Student: The target is a PqqD family protein from Tistrella mobilis, possibly just one domain of it.

Target sequence: MENVGLITFTTEIRRNKDIIQTYVEDNLLLMNIISGKYFEFDCISAEIWEQISNEITVSDLITELTTRYEENASHLQDDVLEFLGFLAENGLIETNTPAGR

Starting nanobody, numbered sequentially along its chain: QVQLQESGGGLVQTGGSLRLSCKASGRTSSIRVWAWSRQAPGKQREFVASITVVGGVRYYSGSVKGRFTVSRDNAKETVYLQMNDLKPEDSAVYYCAAEIEKSTNPDTLDYDYWGRGTQVTVSS

In silico complex, binder last:
Amino acid sequence: MENVGLITFTTEIRRNKDIIQTYVEDNLLLMNIISGKYFEFDCISAEIWEQISNEITVSDLITELTTRYEENASHLQDDVLEFLGFLAENGLIETNTPAGR
Amino acid sequence: QVQLQESGGGLVQTGGSLRLSCKASGRTSSIRVWAWSRQAPGKQREFVASITVVGGVRYYSGSVKGRFTVSRDNAKETVYLQMNDLKPEDSAVYYCAAEIEKSTNPDTLDYDYWGRGTQVTVSS
């Protein structure tokens, strides 16, 4: 059940290799080809997804988003962690946490 | 505590469209995920669609993808289910649901709050 470790600032994240994606207008559409699950992302979520195109740590992702949006870092951190948790739970990203298993 | 009320159900011809609404009241700021499910007579309730509060991620069951769209308005107290190209097999009572914890796997039907449902009937 819980195959996803705790996501922390040191967690490395990357896209799952079994995800295909396309844009329809401004919406990003993702499908996991193994599970058949189909997701639609809005503009903000799609932008975060593009930042994960290469493996990245959670801390670096938050730094990039904070800089881009000039947002309160603590509020943004909670939202990013929640979003990444959703992605991991649904097999859209893979995680590697040094203190993991 | 959260209360959910669906509306917008009705009778529609095959190929037609309906738009369902779900209005929340109570501690609505605690909602993290909104979902729609449905149940036809004699069948188990099944997941239809969901939308996360953080990220606006929309997820659909395979049987409705491409035909149904879930959305949330700016007030964050109402979600919609736009149903297009309706088929007789879409006939069911449609339920709104909400999760107040952090986002989880939408495939489960372990939502914290449920509405009373609204009937959708698609005639052939």
């Amino acid at each position: 059940m819980e195959n996803v470790g705790l996501i922390t600032f040191t967690t490395e994240i990357r896209r799952n290799k079994d995800i295909i994606q396309t844009y329809v207008e401004d919406n990003l559409l993702l499908m996991n080809i193994i599970s058949g699950k189909y997701f639609e992302f809005d503009c903000i979520s799609a932008e975060i997804w593009e930042q994960i195109s290469n493996e990245i740590t959670v801390s670096d992702l938050i730094t990039e988003l904070t800089t881009r949006y000039e947002e309160n870092a603590s509020h943004l951190q909670d939202d990013v962690l929640e979003f990444l948790g959703f992605l991991a739970e649904n097999g859209l990203i893979e995680t590697n946490t040094p203190a993991g298993r | 505590q959260v209360q959910l009320q669906e509306s917008g159900g009705g009778l529609v011809q095959t190929g037609g469209s309906l738009r369902l609404s779900c209005k929340a009241s109570g501690r609505t700021s605690s909602i993290r995920v909104w979902a729609w499910s449905r149940q036809a007579p004699g069948k188990q309730r099944e997941f239809v669609a969901s939308i996360t509060v953080v990220g606006g991620v929309r997820y659909y069951s395979g049987s409705v993808k491409g035909r149904f769209t879930v959305s949330r308005d700016n007030a964050k107290e109402t979600v919609y289910l736009q149903m297009n190209d309706l088929k007789p097999e879409d006939s069911a009572v449609y339920y709104c649901a909400a999760e107040i914890e952090k986002s989880t796997n939408p495939d489960t039907l372990d939502y914290d709050y449920w509405g009373r449902g609204t009937q959708v009937t698609v005639s052939s």

Where does the binder sit?

Tutor: On the target's K37–F41 strand and neighbouring helices, where F39, F41, F83 and F86 form an aromatic patch bordered by charged residues. The binder's CDR2 supplies most contacts. All structures and binding effects here are computed, not measured.

Student: Is P106A, in CDR3, predicted to let the binder engage the target more strongly?

Tutor: Yes, more strongly. Proline rests against the target's N90, whereas alanine lies against F39 and F86. Removing the rigid ring may let the loop settle onto the aromatic patch. This variant becomes the template, the best design so far, on which further mutations are made.

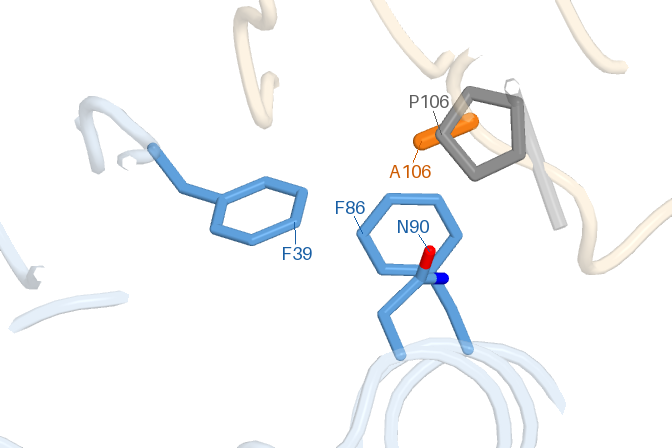
P106A beside the target's F39, F86 and N90, with the old side chain gray, the new one orange and target residues blue. In every panel, a dashed line is a polar contact in that particular model; a bond that most other predictions lack is treated as absent in the text.

Student: Is Y59E, in CDR2, expected to be affinity-enhancing or affinity-reducing?

Tutor: Expected to be sharply reducing. Tyrosine lies against the target's K37 and F39, and with glutamate no reliable binding pose emerges. A possible charge pair with K37 apparently cannot replace the ring's broad packing surface. The template stays.

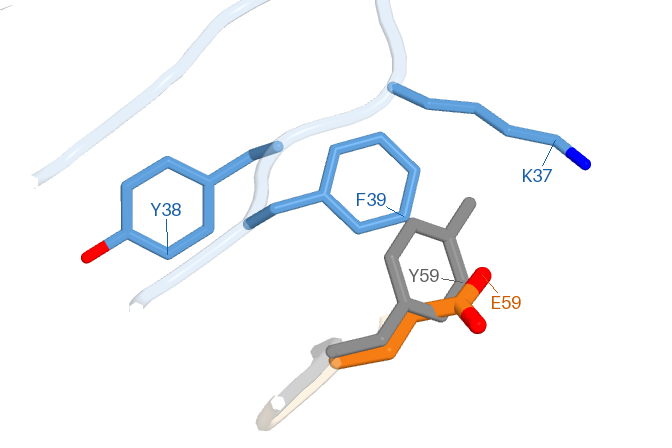
Y59E with the target's K37, Y38 and F39.

Student: What would you expect V54W/G55E to do to binding strength?

Tutor: Probably weaken it greatly. In the template, CDR2's V54 touches the target's D79 and E82, and G55 makes a backbone hydrogen bond to its S45. The variant cannot be placed confidently and is dropped. Tryptophan may crowd the helix, or glutamate may be repelled by D79; the two cannot be separated.

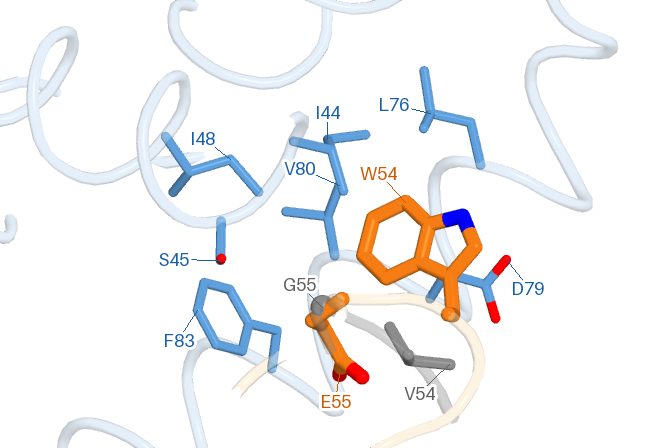
V54W/G55E with the target's I44, S45, I48, L76, D79, V80 and F83.

Student: Does T52G leave predicted binding better or worse than the template's?

Tutor: Much worse, so threonine stays. It sits against the target's F86, and with glycine the pose becomes uncertain. Losing the side chain plausibly leaves a gap and loosens CDR2.

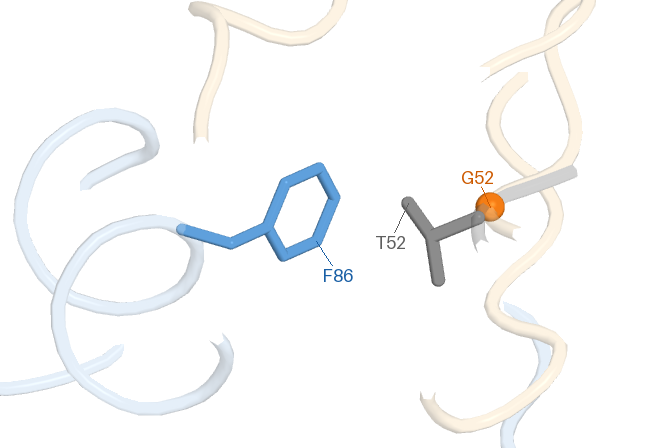
T52G with the target's F86.

Student: Is V57G/N105F predicted to make the binder engage more strongly?

Tutor: No, far less strongly, and the template stands. The binder's V57 nestles among the target's F39, F41, F83 and F86, while N105 in CDR3 only grazes E89. The variant has no dependable pose. Emptying that hydrophobic centre is the likelier cause, though N105F may contribute.

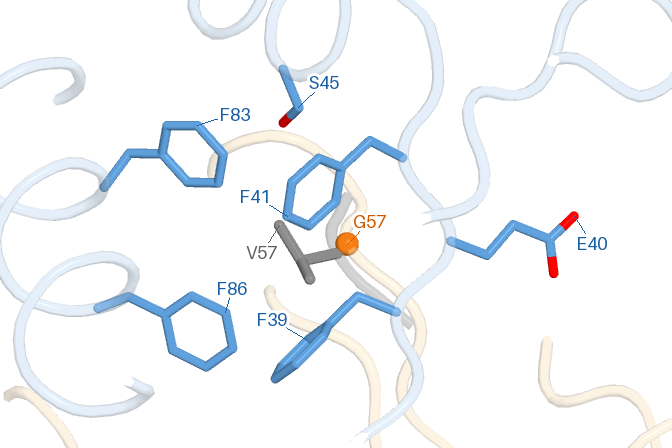
V57G with the target's F39, E40, F41, S45, F83 and F86.

Student: Should G55F/S103D be affinity-enhancing or affinity-reducing?

Tutor: Expected to be enhancing. The binder's F55 keeps the backbone hydrogen bond to S45 and adds packing against the target's I44, I48, D79, V80 and F83. CDR3 position 103 merely shifts from brushing F86 to brushing E89. Elsewhere, the binder's R58 gains a salt bridge to D42, and its N105 a hydrogen bond to K37.

Filling a mostly hydrophobic pocket between helices is a plausible explanation, but neither mutation appears alone. Both enter the template alongside P106A.

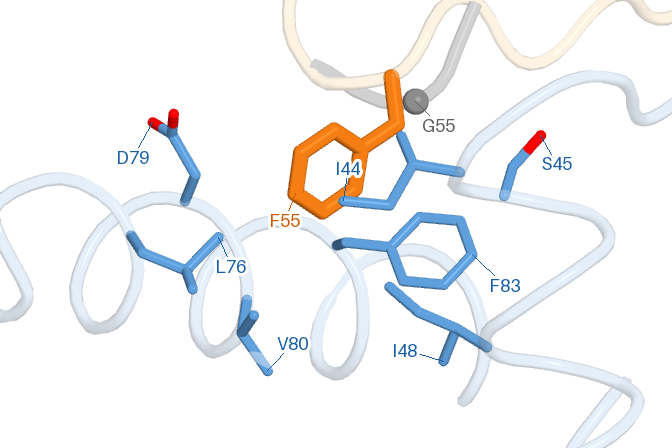
G55F with the target's I44, S45, I48, L76, D79, V80 and F83.

Student: What might R32N/V54I do to the strength of binding?

Tutor: Probably weaken it, so it is set aside. CDR1's R32 forms a salt bridge with the target's E82, which asparagine hardly reaches. Isoleucine keeps valine's contacts with D79 and E82, but the hydrogen bond from the binder's N105 to K37 disappears. The lost charge pair is a reasonable suspect, though not isolated.

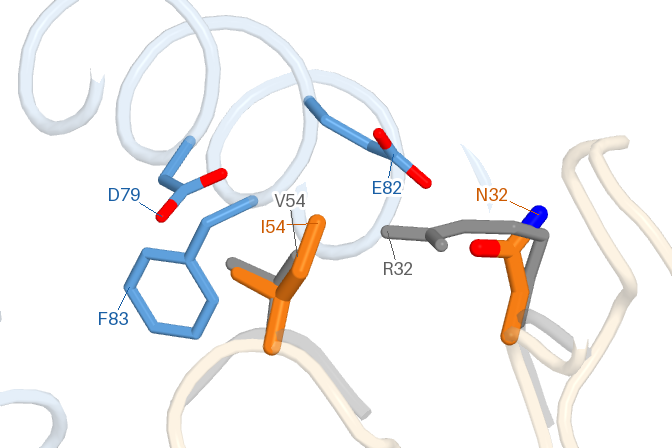
R32N/V54I with the target's D79, E82 and F83.

Student: Is modelled binding better or worse with S30I/N105D?

Tutor: Neither; it looks about equal, and the template stays. CDR1 position 30 makes no lasting contact either way. D105 turns the hydrogen bond with the target's K37 into a salt bridge, but lies near the like-charged E89, so attraction and repulsion may cancel.

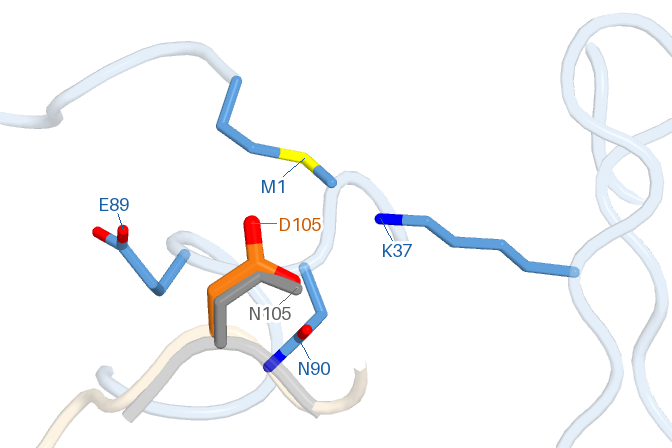
N105D with the target's M1, K37, E89 and N90.

Student: Will V54R/N105D give stronger engagement in the predictions?

Tutor: No, much weaker, so it is dropped. R54 gains salt bridges to the target's D79 and E82, giving up valine's packing on E82, and D105 pairs with K37. These favourable-looking contacts do not explain the loss. Since the previous variant tolerates N105D, suspicion falls on arginine, perhaps too long or too costly to strip of water here.

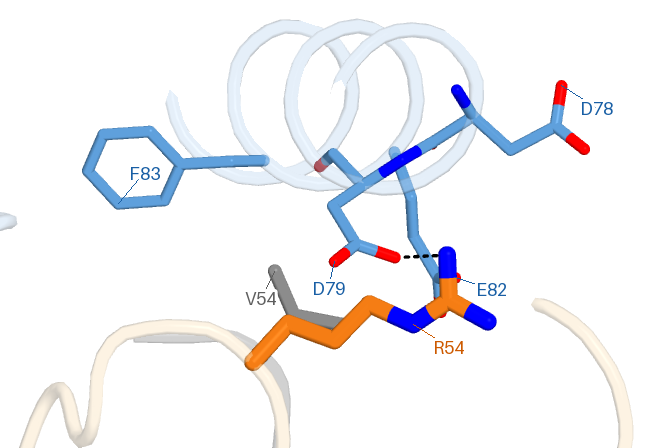
V54R with the target's D78, D79, E82 and F83.

Student: Is K102A/N105D expected to enhance or reduce affinity?

Tutor: Expected to do neither, leaving the template unchanged. CDR3 position 102 touches the target's E82 as either lysine or alanine. D105 loses asparagine's hydrogen bond to K37 and sits near E89, this time without a salt bridge, so that pairing looks unreliable.

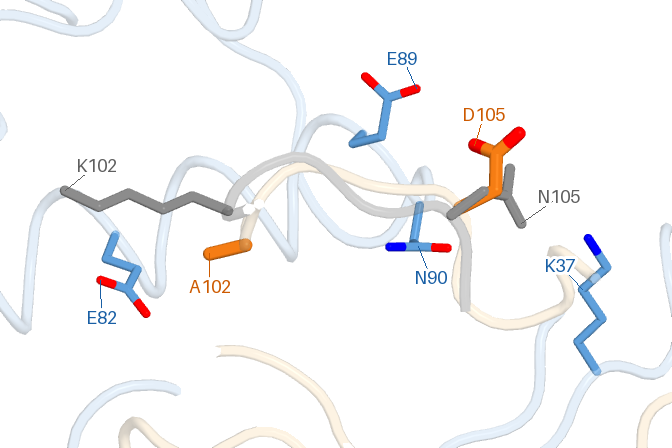
K102A/N105D with the target's K37, E82, E89 and N90.

Student: What would you expect from K102A alone?

Tutor: Probably no change in binding, and it is not kept. Lysine makes no salt bridge with the target's E82, and alanine preserves the packing, so the charge seems dispensable. This also suggests that N105D is roughly neutral in the preceding pair.

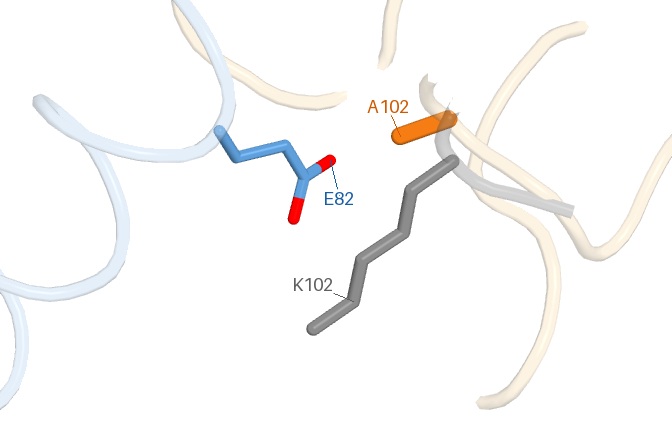
K102A with the target's E82.

Student: Does G56R/T104R leave predicted binding better or worse?

Tutor: Neither; about equal, so the template holds. CDR2's G56 skims the target's E40, and arginine only skims E40, D42 and C43. In CDR3, T104 lightly touches F86, E89 and N90, while R104 leans on E89 and makes a backbone hydrogen bond to N90. Neither arginine forms a salt bridge despite the nearby acids.

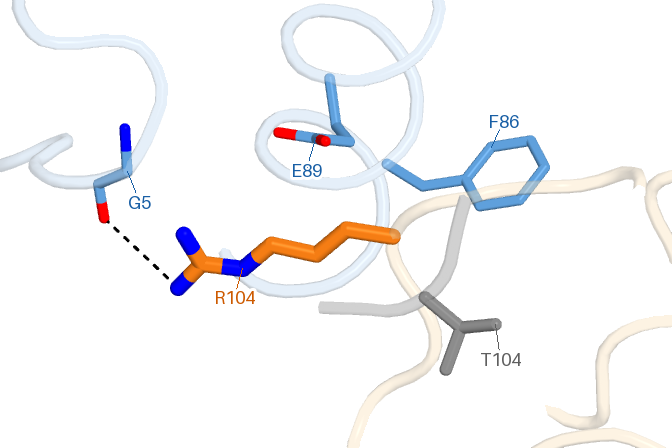
T104R with the target's G5, F86 and E89.

Student: Is T104R alone predicted to engage the target more strongly?

Tutor: No, about as strongly, and it is not adopted. Threonine's light touches become packing against the target's G85, F86 and E89, plus the backbone hydrogen bond to N90. The added contacts bring no evident gain, perhaps because immobilising a flexible side chain has a cost.

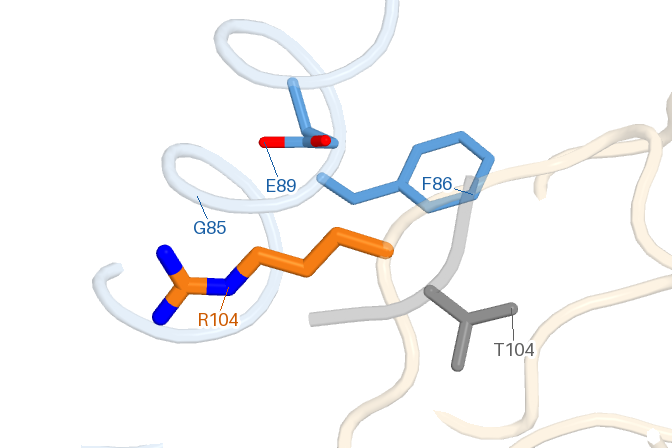
T104R with the target's G85, F86 and E89.

Student: Would R58Q/A106I be affinity-enhancing or affinity-reducing?

Tutor: Expected to be strongly reducing, so it is discarded. The binder's R58 forms salt bridges with the target's E40 and D42, hydrogen bonds to N27, and pairs backbone to backbone with E40. A106 lies against F39, with a backbone hydrogen bond to N90. The variant finds no convincing pose. Glutamine lacks the charge and isoleucine may not fit; either could be responsible.

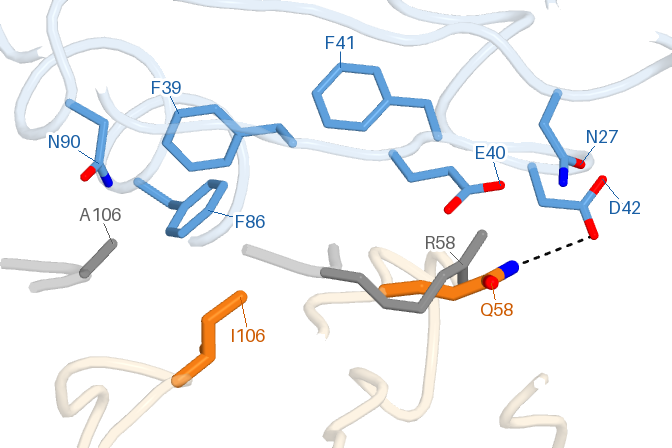
R58Q/A106I with the target's N27, F39, E40, F41, D42, F86 and N90.

Student: What is V54I/N105D likely to do to binding strength?

Tutor: Probably nothing, and the template stays. Isoleucine touches the target's D79 and E82 as valine does, while D105 gives up the K37 hydrogen bond and sits near E89. With both changes tolerated, R32N looks the likelier cause of the loss in R32N/V54I.

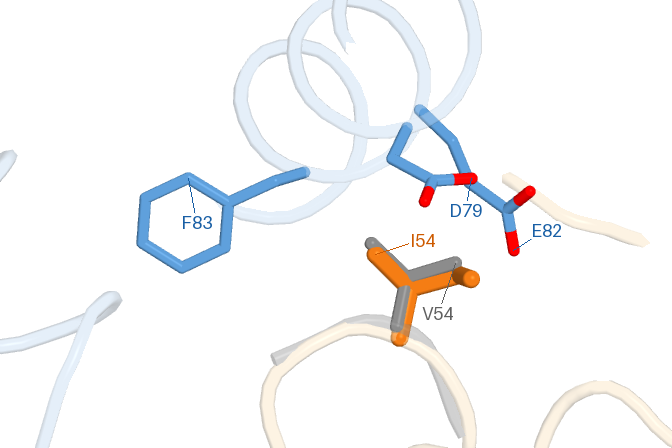
V54I with the target's D79, E82 and F83.

Student: Is computed binding better or worse with W34Y/K102A?

Tutor: Neither; it looks about equal, so neither is kept. CDR1 position 34 has no consistent target contact with either ring, and A102 again retains lysine's contact with the target's E82.

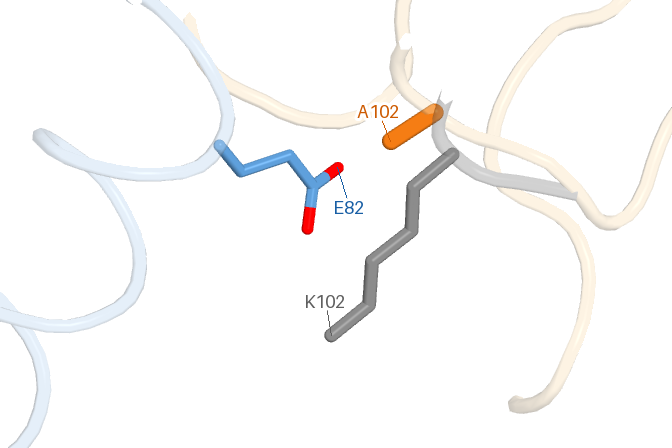
K102A with the target's E82.

Student: Which design comes out best overall?

Tutor: The one carrying G55F/S103D/P106A. Its predicted binding is far better than the starting nanobody's, though the modelled interface is only moderately confident.

Final sequence: QVQLQESGGGLVQTGGSLRLSCKASGRTSSIRVWAWSRQAPGKQREFVASITVVFGVRYYSGSVKGRFTVSRDNAKETVYLQMNDLKPEDSAVYYCAAEIEKDTNADTLDYDYWGRGTQVTVSS

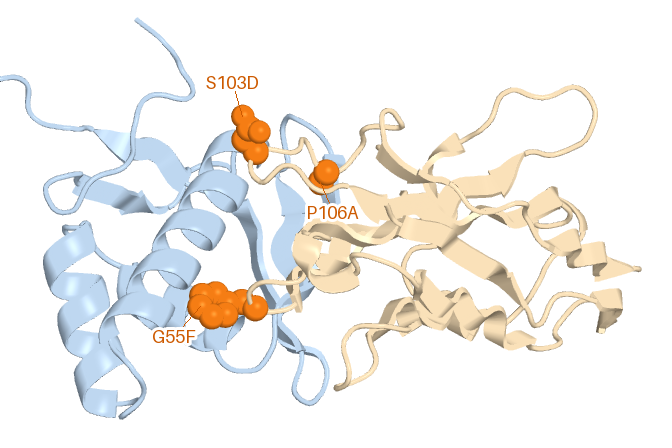
The final complex, with the target pale blue, the binder pale orange and side chains that differ from the start as orange spheres.

Student: What does this target want from a binder?

Tutor: The predictions favour a close-packed CDR2: T52 against the target's F86, hydrophobic V57 in the aromatic patch, and aromatic Y59 along the strand. They also favour F55 between the helices, although it comes paired with S103D. Binder position 54 suits valine or isoleucine, and 106 prefers small alanine to proline.

Around that core, they support keeping the binder's R58 beside the target's E40 and D42, and its R32 beside E82, though both inferences rest on paired mutations. Binder positions 30, 34, 56, 102 and 104 tolerate the changes tried, as does 105 with aspartate.

They argue against glycine at 52 and glutamate at 59, and less directly against glycine at 57, glutamate at 55, and arginine or tryptophan at 54. Adding charge just because an opposite charge lies nearby brings no predicted gain here.